The target is a bacterial PemK/MazF family toxin from a type II toxin-antitoxin system.

Target sequence: MPRRHRTLISRGEIWDADIPGVGKHPVVVITRDSALTLVTSVVCVLITSSVHGHVAEVEVGREEGLDRASSANCDNIFTLPKTVLTRRRGRLGPSKSVELDRALMVALGLA

Starting minibinder sequence: MKITAEELAERLREEAPRFLEVTVRELPGGYYEVVFKKDEKGRQLTAIMPISEPVEILLEALN

Predicted starting complex, target first:
Amino acid sequence: MPRRHRTLISRGEIWDADIPGVGKHPVVVITRDSALTLVTSVVCVLITSSVHGHVAEVEVGREEGLDRASSANCDNIFTLPKTVLTRRRGRLGPSKSVELDRALMVALGLA
Amino acid sequence: MKITAEELAERLREEAPRFLEVTVRELPGGYYEVVFKKDEKGRQLTAIMPISEPVEILLEALN
Repeated sequence: MPRRHRTLISRGEIWDADIPGVGKHPVVVITRDSALTLVTSVVCVLITSSVHGHVAEVEVGREEGLDRASSANCDNIFTLPKTVLTRRRGRLGPSKSVELDRALMVALGLA
Repeated sequence: MKITAEELAERLREEAPRFLEVTVRELPGGYYEVVFKKDEKGRQLTAIMPISEPVEILLEALN
């Protein structure tokens, strides 16, 4: 069983990530929950303050734990070691989670 | 577990044939940059992954 002080990562959570060579950026985890216990790395979408309203973007803000209006651009994904996720800032609520699923289908060429 | 950029690109073309082009290049710091061309208008999906990671992690996210 997992130890109580170890933080579990779930799909839809927003974390600060220390990305080598890039710097500290918030990301949203998109790896499905059933895989997250089996892998050492996770797939994430980068969150930036550049908001363009594109179909592959999900707008996020203070309700999701960001300091300002931001977007998750699903056309930019990262595979990151779990160890670079340093602090959980929040997570997507139900409606933003549906938006994320749809944006990913567009970004990944599935819709 | 170490895969070349060209081997990764070929594997991605096989597993995700819906993309018009797949190119992979090595970045400083031990990463691959993968660019998937989605249409003739130049829309793209860009993925960055450590060279040391199994390709299956990226393939699963694509499906």

All structures and binding effects here are computed predictions that only experiments could confirm.

The first variant put methionine in place of both Lys38 and Ala61 of the binder. Lys38, in a loop, formed a salt bridge with the target's Asp75 and a hydrogen bond to its Ala107 backbone, while Ala61, in helix 2, rested against target Val43. The pair ranked worse than the starting design, and no reliable binding arrangement emerged. Methionine cannot make lysine's polar contacts, a plausible cause, although either mutation could have been responsible.

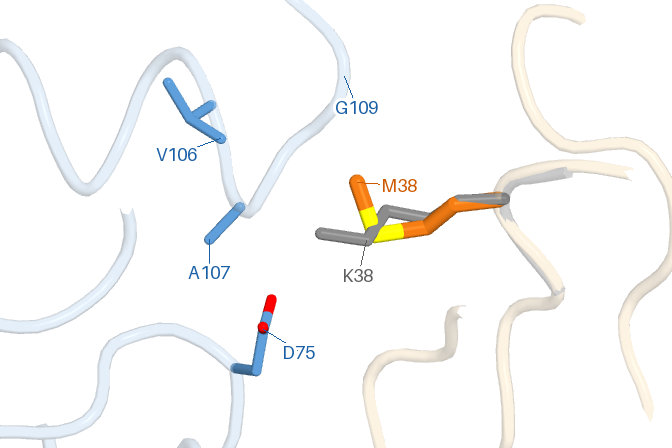
Methionine (orange) in place of binder Lys38 (gray), laid onto the earlier design's pose, with target Asp75, Val106, Ala107 and Gly109 in blue. Throughout, dashed lines are the polar contacts of just the one model drawn; the text counts only contacts that most of the models share.

Next came aspartate in place of Glu60, a helix 2 residue paired with the target's Arg32. Predicted affinity increased, and this became the working design. The salt bridge survived, and binder Ile57 gained contact with target Ser41. The shorter acid may have let the helix settle differently in this particular design.

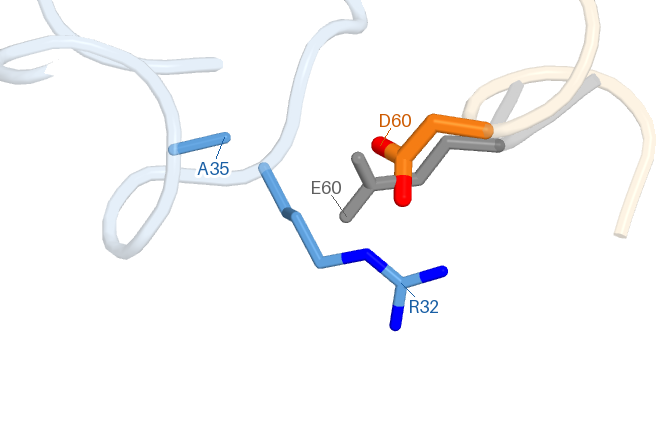
Aspartate in place of binder Glu60, with target Arg32 and Ala35.

The third variant combined glutamine in place of Arg18, asparagine in place of Gln44 and valine in place of Pro50. From its loop, Arg18 hydrogen-bonded to the target's Leu108 backbone and lay against Leu110. In strand 3, Gln44 grazed target Asp75 and Pro50 leaned on target Thr79. The combination ranked far worse and yielded no dependable model of the complex. Losing arginine's reach or proline's rigidity could have mattered, but the effects could not be separated.

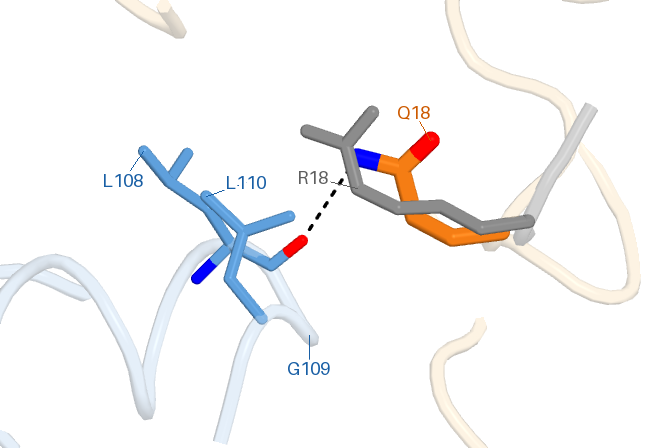
Glutamine in place of binder Arg18, with target Leu108, Gly109 and Leu110.

Tryptophan in place of Tyr31 was then paired with asparagine in place of Ile48. Tyr31, in strand 2, only brushed the target's Ile19 and Pro20. Ile48, in strand 3, made backbone hydrogen bonds with target Ile77 and Thr79 and touched Phe78. The mutations were predicted to improve binding, and both were kept. Trp31 packed against target Ile19, Pro20 and Phe78 and hydrogen-bonded to the Pro20 backbone, while Asn48 preserved the earlier contacts. The larger ring probably covered a nonpolar patch that tyrosine could hardly reach.

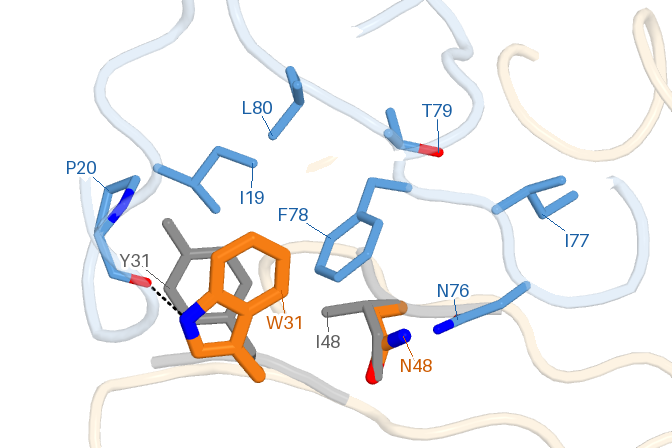
Tryptophan in place of binder Tyr31 and asparagine in place of Ile48, with target Ile19, Pro20 and Asn76 through Leu80.

Another variant carried leucine in place of both Lys38 and Ala47, plus valine in place of Ile57. Lys38 engaged the target's Asp75 and the backbone of Val106 and Ala107. Ala47, in strand 3, sat on target Ile77, and Ile57, in helix 2, touched target Val39, Ser41 and Thr79. The set was predicted to be very harmful, and the binder could not be placed with confidence. A lost salt bridge and crowding at position 47 were both possible causes.

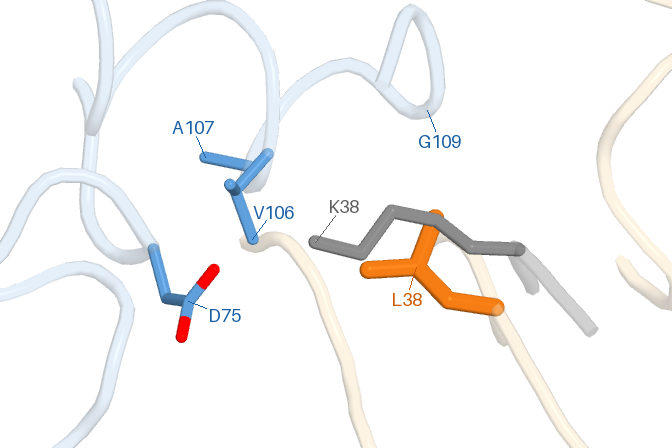
Leucine in place of binder Lys38, with target Asp75, Val106, Ala107 and Gly109.

Asparagine in place of Arg18 was tried alone. The arginine hydrogen-bonded to the target's Leu108 backbone and lay along Gly109 and Leu110. Predicted affinity decreased sharply, leaving no trustworthy pose to inspect. Asparagine was probably too short to reach this end of the target chain, and it also lacks arginine's charge.

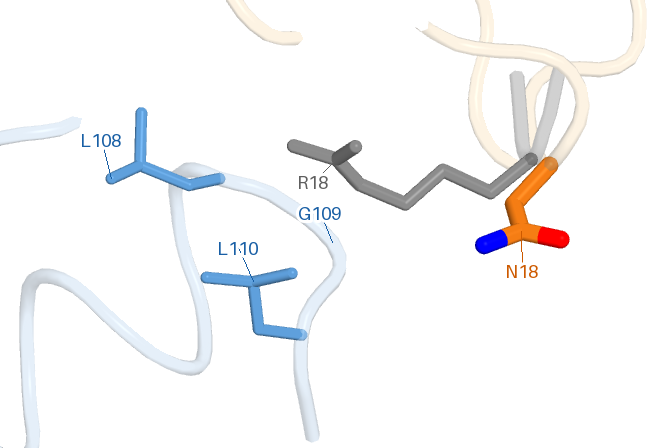
Asparagine in place of binder Arg18, laid onto the earlier design's pose, with target Leu108, Gly109 and Leu110.

The next mutation was valine in place of Ala61, whose methyl group touched the target's Val43. It ranked far better and joined the working design. Valine reached target Ile30 and Leu108 as well as Val43, although binder Ile57 lost contact with target Val39. The two extra methyl groups apparently filled a hydrophobic hollow that alanine had left partly empty.

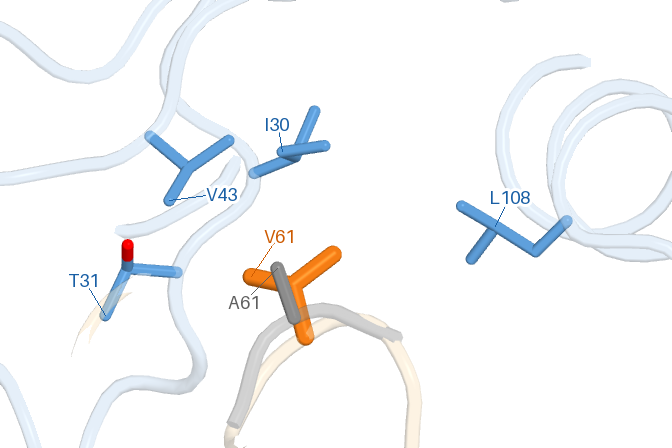
Valine in place of binder Ala61, with target Ile30, Thr31, Val43 and Leu108.

Three mutations followed together: alanine in place of Val34, isoleucine in place of Met49 and valine in place of Ile57. Val34, in strand 2, had no lasting contact with the target. Met49, in strand 3, skimmed target Thr79, and Ile57 rested on target Ser41 and Thr79. The trio was predicted to be helpful and was carried forward.

Val57 now met target Val39, Ser41 and Val42, and binder Asn48 gained hydrogen bonds to target Asn76 and the Ile77 backbone. Contacts at positions 34 and 49 were unchanged. The binder may have seated itself more snugly, but no single mutation could be credited.

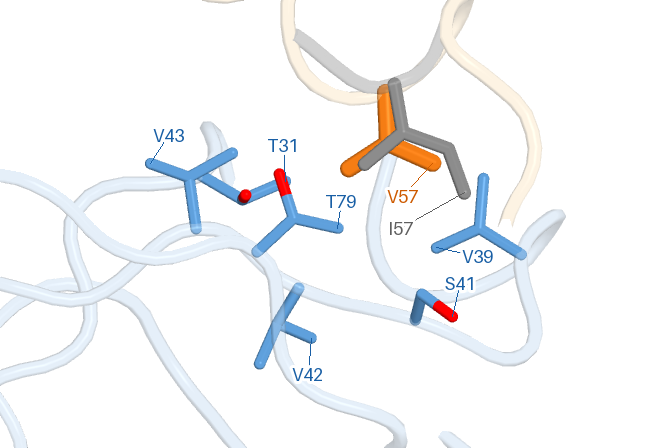
Valine in place of binder Ile57, with target Val39, Ser41, Val42 and Thr79.

Tyrosine in place of Trp31 restored the original residue where tryptophan covered the target's Ile19, Pro20 and Phe78. This was predicted to impair binding severely. Tyrosine made only glancing contacts and lacked the hydrogen bond to Pro20, and binder Asn48 lost its newly gained hydrogen bonds. This isolated reversal supported the idea that tryptophan's broad ring and NH donor anchored this part of the interface.

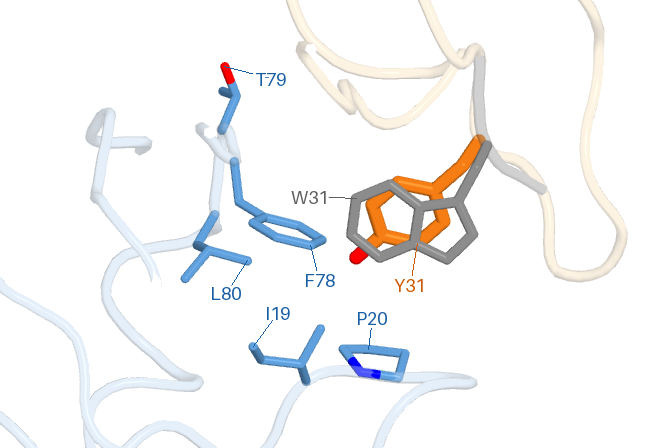
Tyrosine in place of binder Trp31, with target Ile19, Pro20, Phe78, Thr79 and Leu80.

Glutamate in place of Asp60 likewise restored a starting residue, at the salt bridge with the target's Arg32. It was predicted to be harmless but brought no gain, so aspartate stayed. Glutamate kept the bridge, added a backbone hydrogen bond to Arg32 and packed against target Arg32 and Ala35. Either acid seemed to serve by now, and the contacts did not explain why aspartate's earlier advantage had gone.

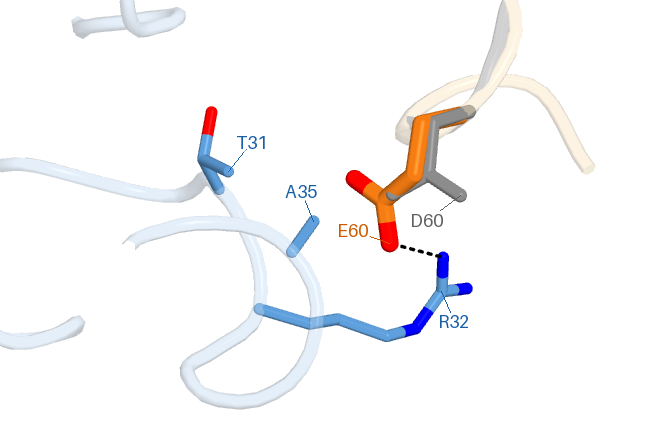
Glutamate in place of binder Asp60, with target Thr31, Arg32 and Ala35.

Tyrosine in place of Arg18 and serine in place of Asp60 changed two charged residues, the first touching the target's Leu108 and Leu110, the second paired with its Arg32. The variant ranked far worse. Tyr18 still touched Leu110 but made no hydrogen bond to Leu108, and Ser60 offered Arg32 a backbone hydrogen bond without a salt bridge. Binder Leu45 also slipped off target Leu108. Either missing polar contact could have contributed.

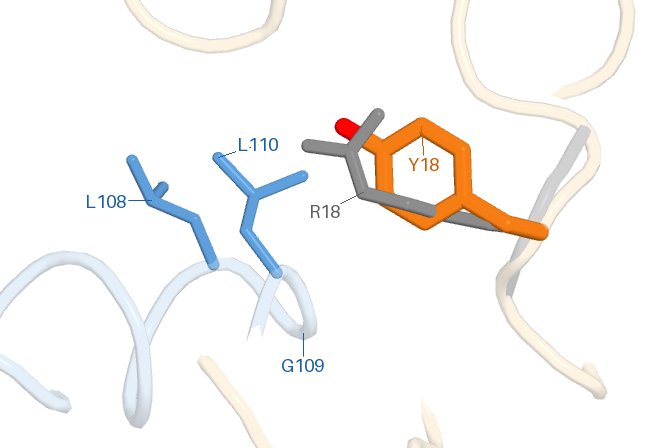
Tyrosine in place of binder Arg18, with target Leu108, Gly109 and Leu110.

Asparagine in place of Arg18 then returned, alongside arginine in place of Gln44. Arg18 held the target's Leu108 and Leu110, whereas Gln44 scarcely reached its Asp75. Predicted affinity decreased. Both new residues only grazed those partners, and binder Leu45 again lost target Leu108. An arginine elsewhere apparently could not stand in for the specific contacts of Arg18.

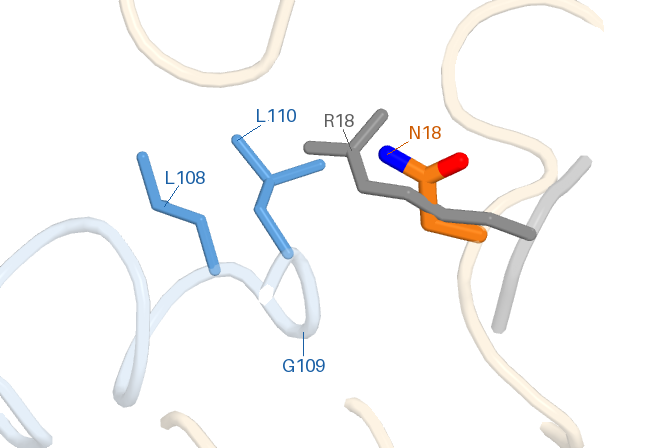
Asparagine in place of binder Arg18, with target Leu108, Gly109 and Leu110.

Arginine in place of Thr46 altered a strand 3 residue whose backbone hydrogen-bonded to the backbone of the target's Asp75 and Ile77. Predicted affinity was essentially unchanged, and threonine was retained. Arginine made the same bonds. Because strands pair through main-chain atoms, the side chain here probably mattered little.

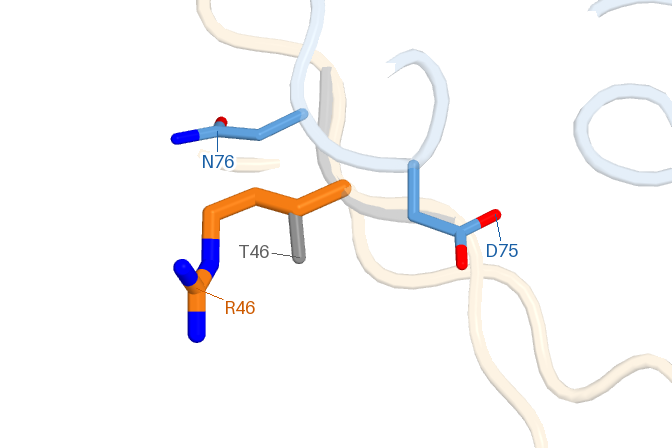
Arginine in place of binder Thr46, with target Asp75 and Asn76.

Two loop mutations came next, tyrosine in place of Phe19 and histidine in place of Glu53. Phe19 lay against the target's Leu108, and Glu53 hydrogen-bonded to its Ser41. Together they were predicted to be very harmful. Yet both contacts persisted, Tyr19 added a hydrogen bond to the Leu108 backbone, and His53 reached target Pro81, while binder Val57 shifted from target Val42 to Val43. These contacts did not account for the decline.

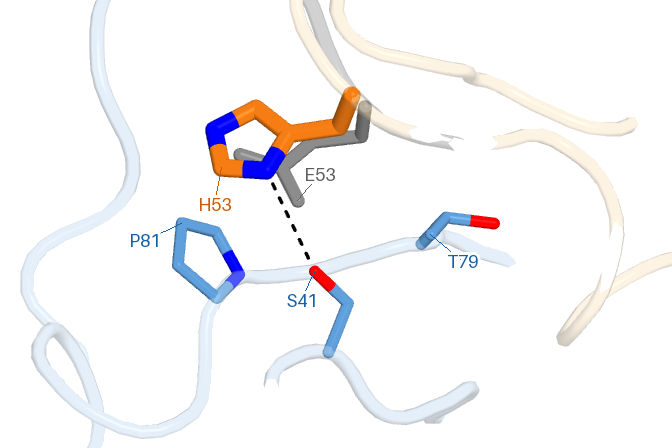
Histidine in place of binder Glu53, with target Ser41, Thr79 and Pro81.

Lysine in place of Ile49 changed a strand 3 residue that only lightly touched the target's Thr79. The variant ranked far worse, with no convincing bound structure. So slight a contact could hardly explain that. Methionine and isoleucine had both been accommodated here, so a charged side chain may have disturbed the binder's own hydrophobic packing.

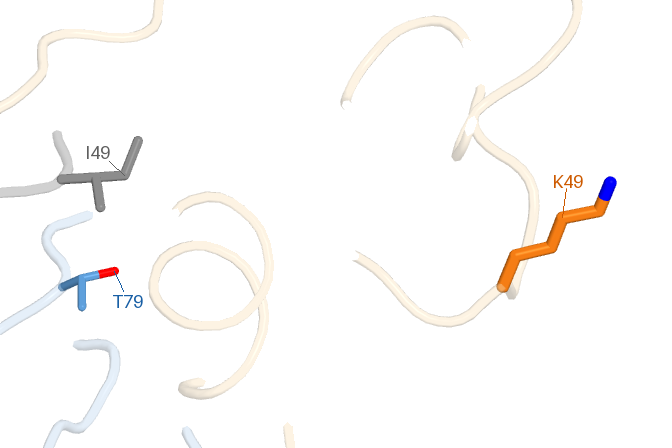
Lysine in place of binder Ile49, laid onto the earlier design's pose, with target Thr79.

On the same strand, phenylalanine went in place of Ala47, which sat against the target's Ile77. Predicted affinity decreased steeply. The ring touched target Val43 as well as Ile77, but binder Asn48 lost hydrogen bonds to target Asn76 and Ile77, and binder Val57 lost target Val39. The added bulk likely pushed neighboring parts of the interface out of position.

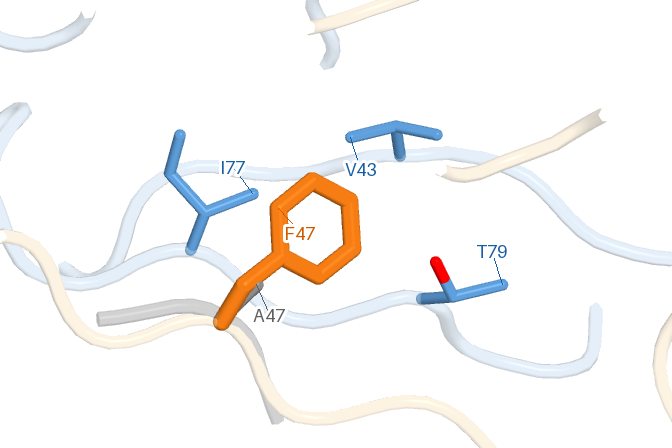
Phenylalanine in place of binder Ala47, with target Val43, Ile77 and Thr79.

Valine in place of Ala47 was combined with phenylalanine in place of Asp60, at the contacts with the target's Ile77 and Arg32, respectively. The pair was predicted to impair binding greatly. Val47 still met Ile77, but Phe60 found no stable partner. Binder Asn48 lost target Asn76, and binder Val57 lost target Val39 and Ser41, despite new contacts elsewhere with target Ala107 and Gly109. The missing salt bridge was a likely cost, perhaps compounded by crowding at position 47.

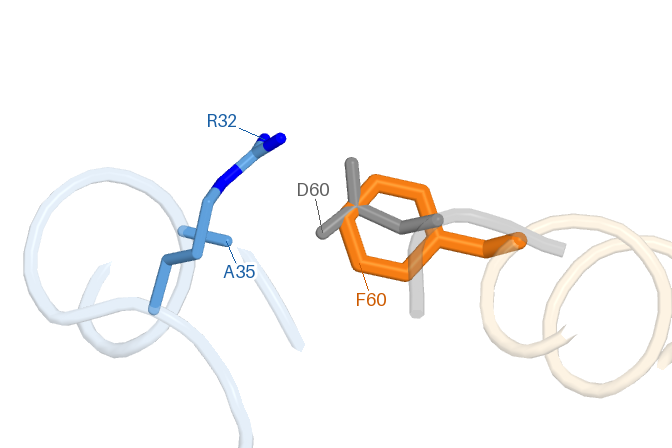
Phenylalanine in place of binder Asp60, with target Arg32 and Ala35.

Tyrosine in place of Val57 enlarged a side chain that touched the target's Val39, Ser41 and Val42. It ranked about the same, and the working design kept valine. Tyrosine traded Val42 for target Thr79 and hydrogen-bonded to both the side chain and backbone of target Thr40. This site seemed open enough for a large ring, though the extra bonds brought no predicted benefit.

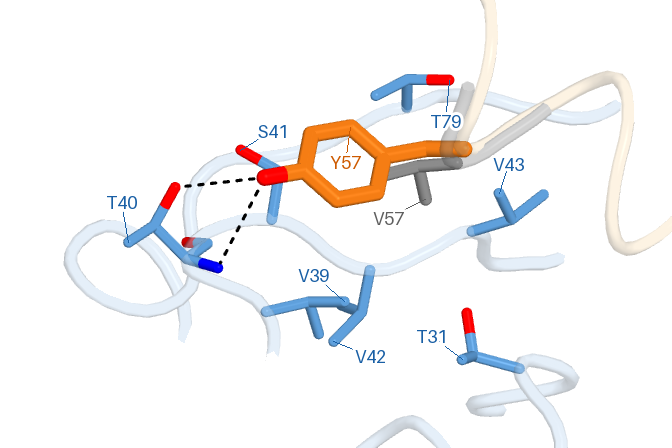
Tyrosine in place of binder Val57, with target Val39 through Val43 and Thr79.

The best design overall was therefore the eighth variant, which had accumulated Trp31, Ala34, Asn48, Ile49, Val57, Asp60 and Val61. It ranked far better than the starting design, and its interface was modelled with confidence.

Final minibinder sequence: MKITAEELAERLREEAPRFLEVTVRELPGGWYEAVFKKDEKGRQLTANIPISEPVEVLLDVLN

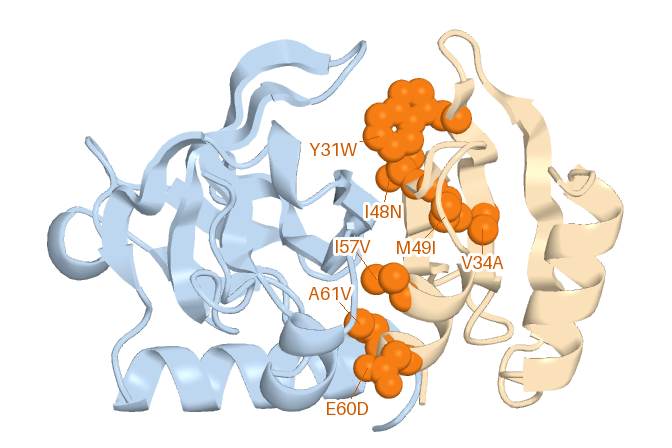
The whole final complex, with the target in pale blue, the binder in pale orange and the side chains that differ from the start as orange spheres.

The predictions favored a binder whose third strand paired with the target's Asp75 to Thr79 stretch through the backbone of positions 46 and 48. Position 46 accepted threonine or arginine, while the neighboring positions did best with a small alanine at 47 and a hydrophobic residue at 49. Around that strand, the clearest preferences were for tryptophan at 31, over the target's Ile19, Pro20 and Phe78, and valine at 61, against its Val43 and Leu108. Position 57 was more permissive, taking valine or tyrosine.

The favored polar contacts were arginine at 18 for the target's Leu108 backbone, an acid at 60 for its Arg32, and probably lysine at 38 for its Asp75, although that lysine was never changed alone. The predictions argued against replacing Arg18, shrinking Trp31 to tyrosine, adding bulk at 47, putting lysine at 49, or combining tyrosine at 19 with histidine at 53. They also gave no reason to pursue extra contacts for their own sake, since several variants gained some and still ranked no better, or far worse.